Scientist: The target is a PadR N-terminal domain-containing transcription regulator from Brevibacillus: MKYALLELLSTEPMHGYQMMKGLEEKTGGLYSPSPGSIYPTLQMLEDRELVTSEDVGGKKTYSITEAGLVFLQERQTEEKREISKEQVPADLRERNLELQQELHELVETMKVLQKKAENDPVQLSRLIFFVKKVRHKLEGHFGEDAHR

The starting minibinder is: SMSIKEKVLIALRLLGPDYFSESERRKIKKFVENMSDEEFEKLFEEAKKELGDLKKMNSKKFKDFLKFLLKKANQ

How does it sit?

Colleague: Its first helix lies against target Met1, Ala4 and the stretch from Lys26 to Tyr31. Binder Lys56 and Met57 pair backbones with the target's Gly29–Ser32 loop, while binder arginines reach target glutamates. All structures and effects on binding here come from computation, with nothing measured.

Scientist: What does p.Val8Ile/p.Arg26His do to the binder?

Colleague: The modelled interaction gets weaker. In helix 1, Ile8 still touches target Leu30, but in helix 2, His26 trades a salt bridge to target Glu86 for a hydrogen bond. Binder Lys56 also loses its backbone pairing, so the cause is unclear.

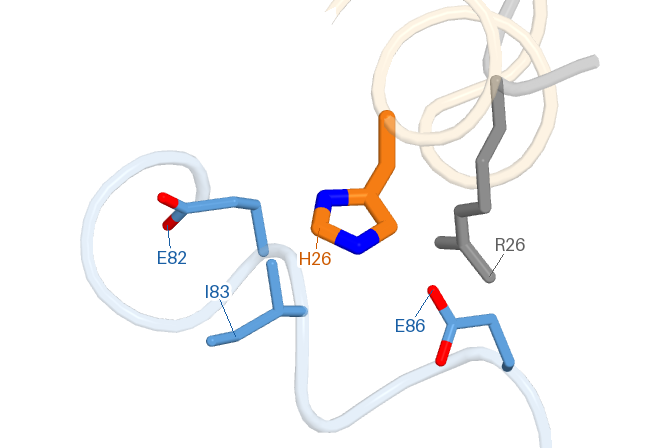
Close-up of p.Arg26His near target Glu82, Ile83 and Glu86, with the old side chain gray, the new one orange and the target blue. These views use one predicted model apiece and draw its polar contacts as dashes; the text follows the consensus of the predictions, so the two can differ.

Scientist: And p.Leu15Gly/p.Lys56Phe?

Colleague: Predicted binding is far weaker, and the binder cannot be placed reliably. Glycine removes the side chain that met target Met1 and Tyr31, while phenylalanine cannot reproduce lysine's salt bridge to target Glu24. Either could matter.

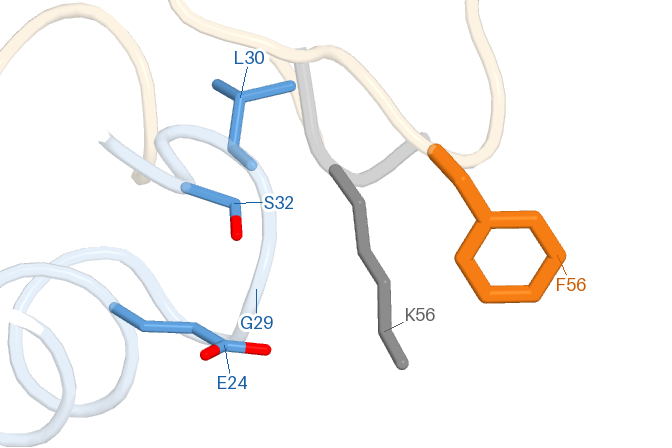
The p.Lys56Phe mutation with target Glu24, Gly29, Leu30 and Ser32.

Scientist: What about p.Val8Leu alone?

Colleague: It weakens the modelled interaction. Leucine contacts target Leu30 as valine does, but binder Lys56 loses its backbone bond to that residue. Extra bulk may disturb the neighbouring loop.

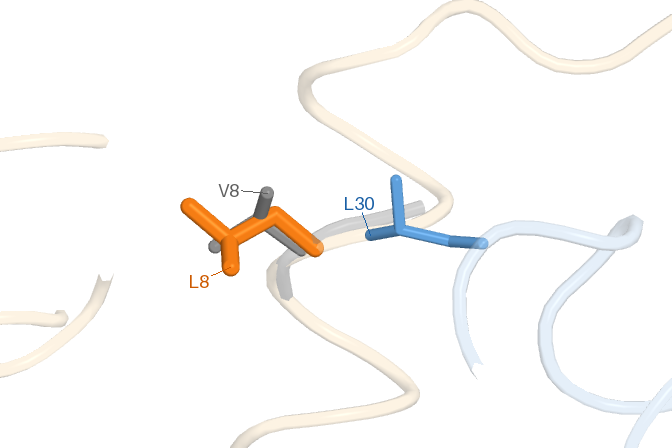
The p.Val8Leu mutation beside target Leu30.

Scientist: How does p.Ile10Thr fare?

Colleague: The modelled interaction gets stronger, making this the incumbent. Isoleucine in helix 1 only grazes target Lys26 and Thr27, and threonine grazes just the lysine. A smaller, polar residue may suit this edge, though the contacts don't explain the gain.

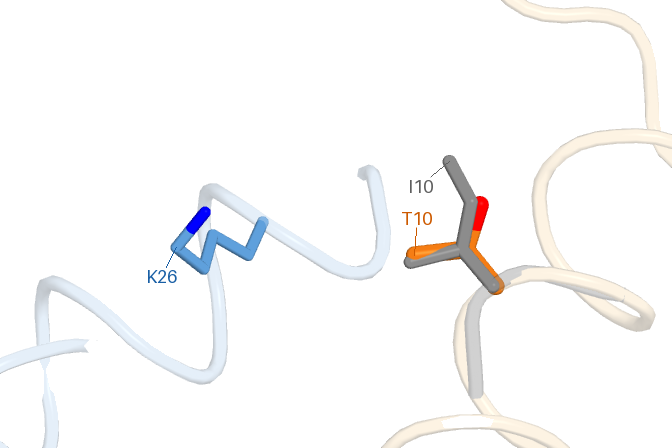
The p.Ile10Thr mutation near target Lys26, with the old binder laid onto the new pose.

Scientist: With Thr10 in place, what about p.Arg13Glu/p.Glu24Met/p.Arg25Phe/p.Arg26Glu?

Colleague: Predicted binding falls sharply. Binder Arg13 loses its salt bridge to target Glu7, and binder Arg26 loses its bridge to target Glu82, its partner in the incumbent. Met24 and Phe25 make no lasting contact. Placing acids opposite acids probably hurts.

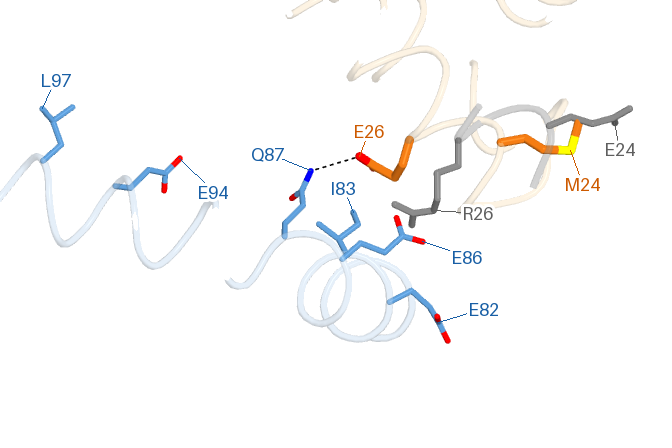
The p.Arg26Glu/p.Glu24Met mutations with target residues including Glu82, Ile83 and Glu86.

Scientist: And p.Glu22Met?

Colleague: The modelled interaction is essentially unchanged. Methionine removes a like-charge pairing with target Glu82 and rests against it and Glu79. However, binder Leu14 and Leu15 lose contact with target Ala4 and Met1, perhaps cancelling any benefit.

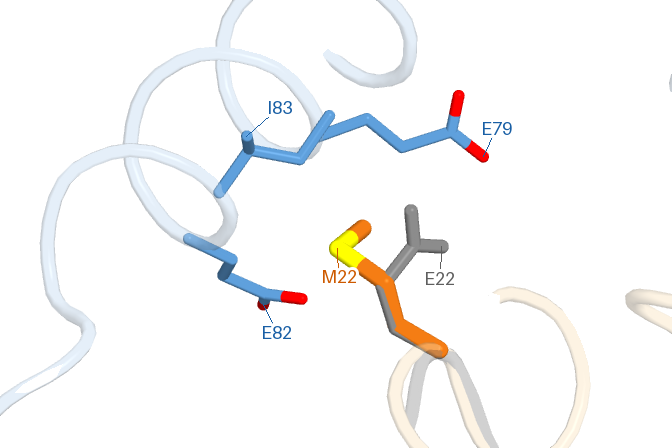
The p.Glu22Met mutation near target Glu79, Glu82 and Ile83, with the old binder overlaid.

Scientist: What happens with p.Arg25Tyr/p.Arg26Ala?

Colleague: Binding is predicted to weaken. Tyr25 removes a positive charge near target Arg75 but only brushes Glu79, and Ala26 gives up the bridge to target Glu82. That acidic helix appears to favor positive partners.

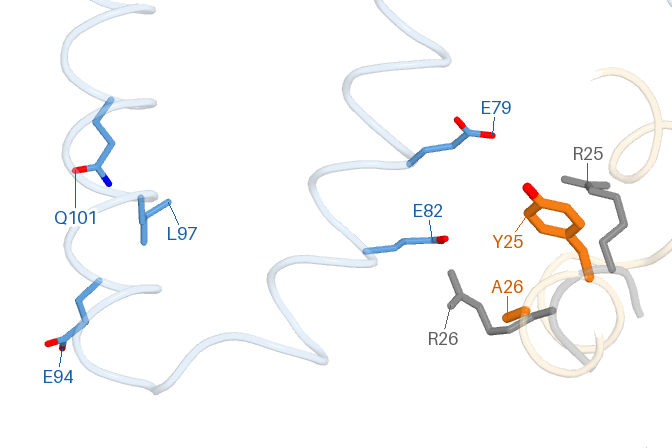
The p.Arg26Ala/p.Arg25Tyr mutations with target residues including Glu79 and Glu82.

Scientist: And p.Ser59Tyr/p.Phe62Trp, in helix 4?

Colleague: The computed interaction weakens. Trp62 keeps phenylalanine's contact with target Tyr31, but Tyr59 loses serine's hydrogen bond to it and only skims the surface. New backbone bonds from helix 1 don't make up the difference.

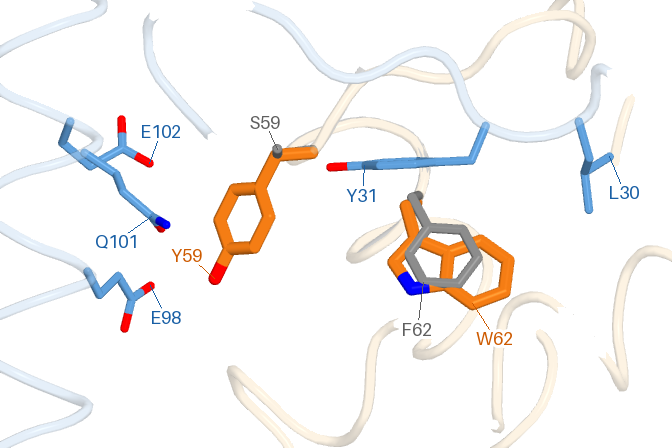
The p.Ser59Tyr/p.Phe62Trp mutations with target residues including Leu30 and Tyr31, with the old binder overlaid.

Scientist: What does p.Arg13Ser/p.Glu22Asp give?

Colleague: A weaker modelled interaction. Ser13 loses arginine's bridge to target Glu7 and backbone hydrogen bond to target Arg75, while Asp22 makes no stable contact. The binder shifts, pulling its Leu14 off target Ala4 and Lys26. Arg13 may help hold helix 1 in place.

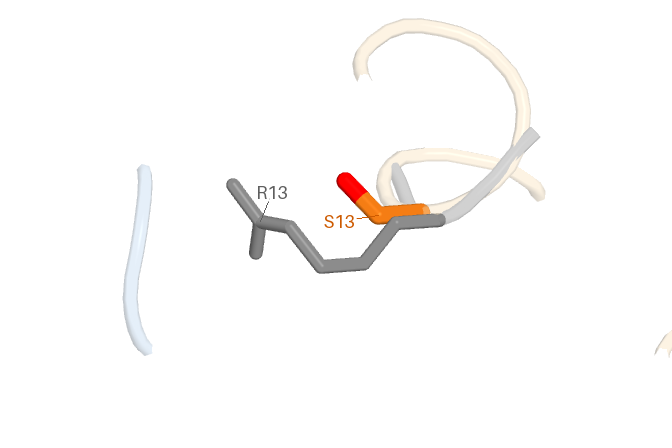
The p.Arg13Ser mutation with the old binder overlaid and no target residue near enough to draw.

Scientist: And p.Ser59Tyr by itself?

Colleague: Predicted binding is weaker. The hydrogen bond to target Tyr31 gives way to a glancing contact, suggesting that this position needs a short polar side chain.

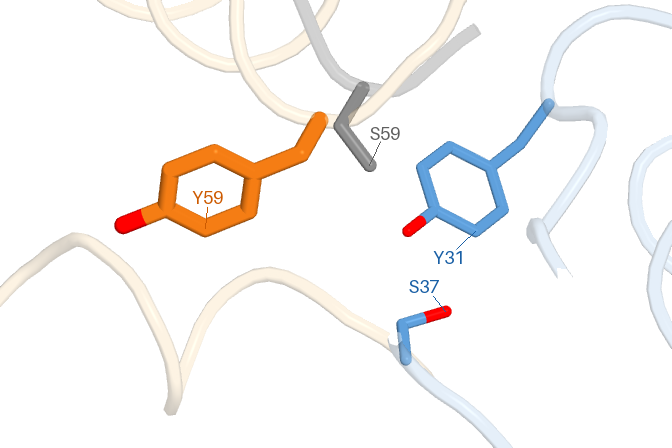
The p.Ser59Tyr mutation beside target Tyr31 and Ser37.

Scientist: How about p.Leu54Val/p.Phe62Met?

Colleague: The modelled strength holds about level. Val54, in the binder's loop, grazes target Leu30 as leucine does, and flexible Met62 covers Leu30 as well as Tyr31. Binder Lys56 loses its backbone pairing, possibly offsetting that.

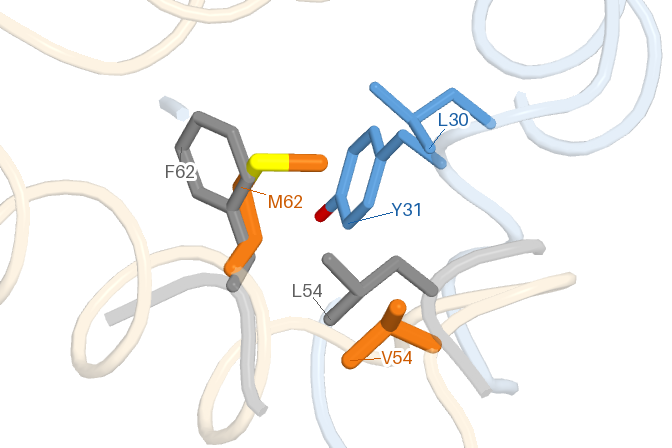
The p.Phe62Met/p.Leu54Val mutations with target Leu30 and Tyr31.

Scientist: And p.Arg13Ala/p.Leu15Tyr/p.Ser23Arg/p.Phe62Leu?

Colleague: The modelled interaction gets weaker. Tyr15 adds contact with target Ala4 and Leu23, hydrogen bonding to the latter's backbone. Leu62 still meets target Tyr31, and Arg23 finds no partner. But Ala13 drops the bridge to target Glu7 and binder Lys56 loses its backbone pairing, which may outweigh the additions.

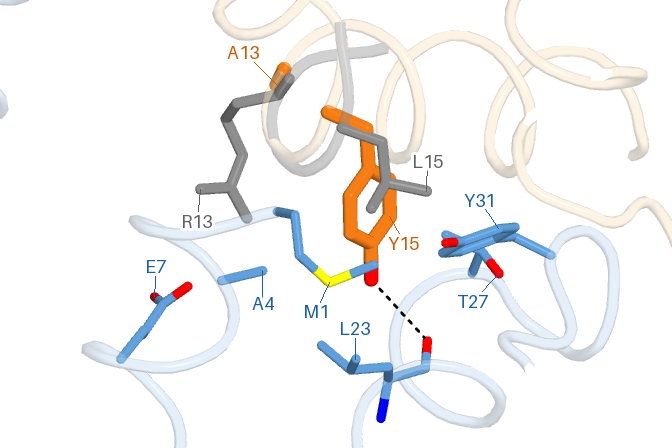
The p.Leu15Tyr/p.Arg13Ala mutations with target Met1, Ala4, Glu7, Leu23, Thr27 and Tyr31.

Scientist: What comes of p.Val8Trp/p.Arg26His/p.Leu54Phe/p.Lys56Val?

Colleague: A much weaker predicted interaction. The pose shifts, and although Trp8 still touches target Leu30, Phe54 and Val56 leave the target's loop. The bridges to target Glu24 and Glu82 also vanish. No single mutation can be blamed.

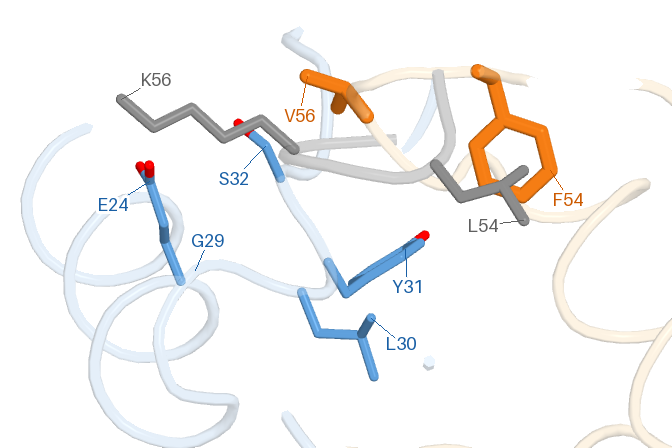
The p.Lys56Val/p.Leu54Phe mutations with target Glu24 and Gly29 through Ser32.

Scientist: And p.Met57Val?

Colleague: Modelled binding weakens. Valine keeps the backbone bonds to target Leu30 and Ser32 but loses methionine's side-chain contact with Leu30, and binder Phe44 loses that contact too. Valine is probably too short to complete the hydrophobic cluster.

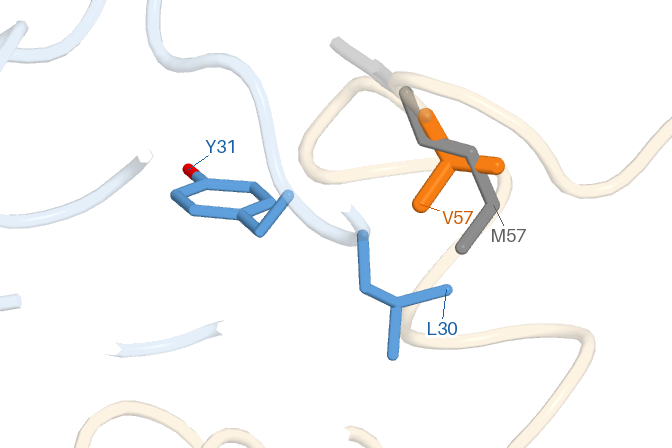
The p.Met57Val mutation beside target Leu30 and Tyr31.

Scientist: What about p.Ala11Val, in helix 1?

Colleague: The computed interaction comes out weaker. Alanine touches target Thr27, and valine adds Leu30 and Tyr31. Yet binder Phe62 loses target Tyr31, and binder Lys56 its backbone bond to target Gly29. Branching so near the backbone may crowd the site.

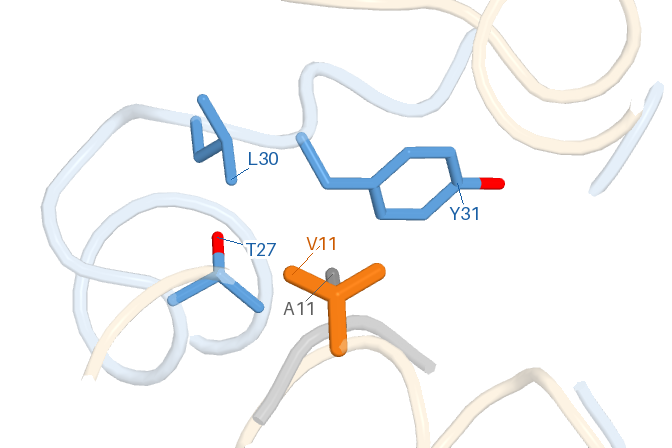
The p.Ala11Val mutation with target Thr27, Leu30 and Tyr31.

Scientist: And p.Pro17Asp/p.Phe20Val?

Colleague: The modelled interaction strengthens, and this design becomes the incumbent. Proline lies against target Tyr3 and Arg75, whereas Asp17 keeps Tyr3 and forms a salt bridge with target Lys2. Binder Arg25 also gains a bridge to target Glu79. Charge matching plausibly helps, though Val20, which like phenylalanine stays off the target, could contribute indirectly.

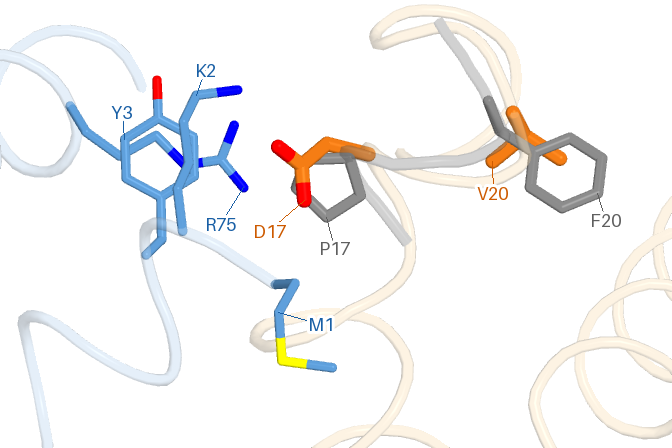
The p.Pro17Asp/p.Phe20Val mutations near target Met1, Lys2, Tyr3 and Arg75, with the old binder overlaid.

Scientist: From there, what does p.Leu14Tyr/p.Asp17Trp/p.Glu39Asp/p.Met57Leu do?

Colleague: Predicted binding becomes far weaker. Tyr14 adds hydrogen bonds to target Glu7 and Lys26, Leu57 preserves methionine's contacts, and Asp39 stays off the interface. Trp17 rests on target Arg75, but the bridges to target Lys2 and Glu79 disappear, a possible cause.

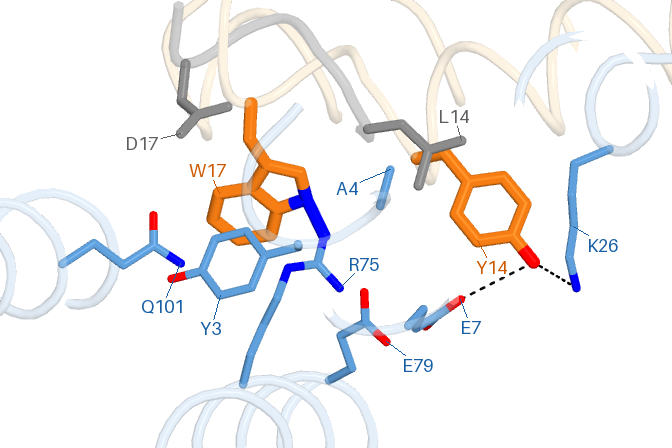
The p.Leu14Tyr/p.Asp17Trp mutations with target residues including Tyr3, Ala4, Glu7, Lys26 and Arg75.

Scientist: And p.Ala11Met/p.Glu22Val/p.Glu50Lys/p.Ser59Asp?

Colleague: The modelled interaction gets stronger, so the incumbent takes on all four. Met11 reaches the same target residues as Val11, perhaps fitting better because it is unbranched and flexible. Asp59 keeps the hydrogen bond to target Tyr31 and adds Ser37. Val22 gives up the incumbent's bridge to target Arg75, and Lys50 makes no contact. Binder Arg26 gains a bridge to target Glu79, while binder Asp17 loses Lys2. The credit can't be divided.

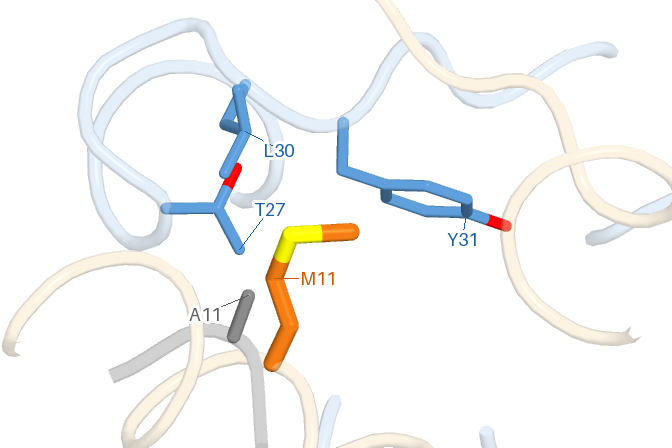
The p.Ala11Met mutation with target Thr27, Leu30 and Tyr31.

Scientist: How does p.Lys55Ser compare?

Colleague: Predicted strength hardly moves, so the incumbent stays. Either residue only brushes target Gly29 and Leu30, suggesting that this loop side chain matters little.

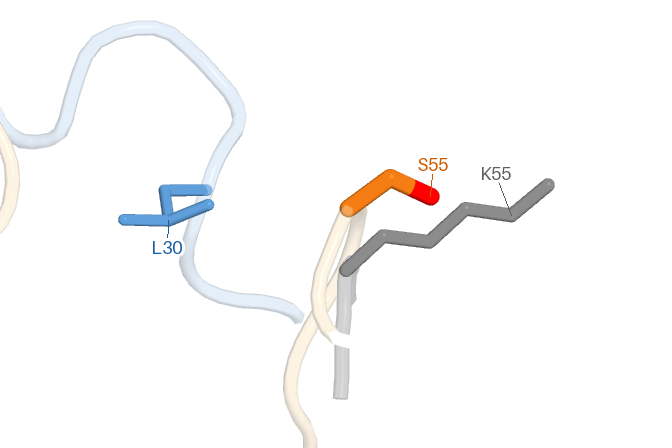
The p.Lys55Ser mutation beside target Leu30.

Scientist: Which design is best overall?

Colleague: The one carrying p.Ile10Thr/p.Ala11Met/p.Pro17Asp/p.Phe20Val/p.Glu22Val/p.Glu50Lys/p.Ser59Asp. Its interface is confidently modelled, and its predicted binding is far stronger than the starting design's: SMSIKEKVLTMLRLLGDDYVSVSERRKIKKFVENMSDEEFEKLFEEAKKKLGDLKKMNDKKFKDFLKFLLKKANQ

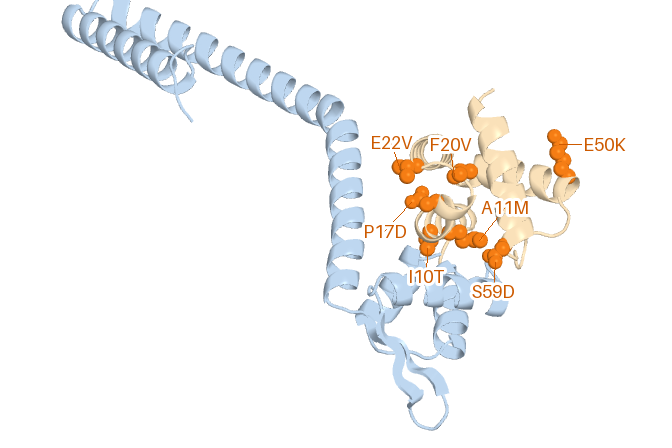
The whole final complex, with the target pale blue, the binder pale orange and side chains that differ from the start as orange spheres.

Scientist: So what does this target want from a binder?

Colleague: The predictions favor hydrophobic cover for target Thr27, Leu30 and Tyr31, supplied here by binder Met11, Leu15 and Met57, with binder Leu14 against target Ala4 and Lys26. Binder position 57 pairs its backbone with the target's loop and seems to need a side chain longer than valine. Position 59 suits a short hydrogen-bonding residue aimed at target Tyr31, and position 10 does better with threonine than isoleucine.

Around that core, they favor matched charges: binder Arg13 with target Glu7, binder Lys56 with target Glu24, and binder Arg25 and Arg26 with target Glu79. An acid at binder position 17 can reach target Lys2 or, as in the final design, Arg75.

They argue against enlarging binder Val8, putting valine at 11 or 57, or placing tyrosine at 59. Designs that strip the positive charge from binder positions 13, 26 or 56 are also consistently weaker in the models, though those mutations always come with others.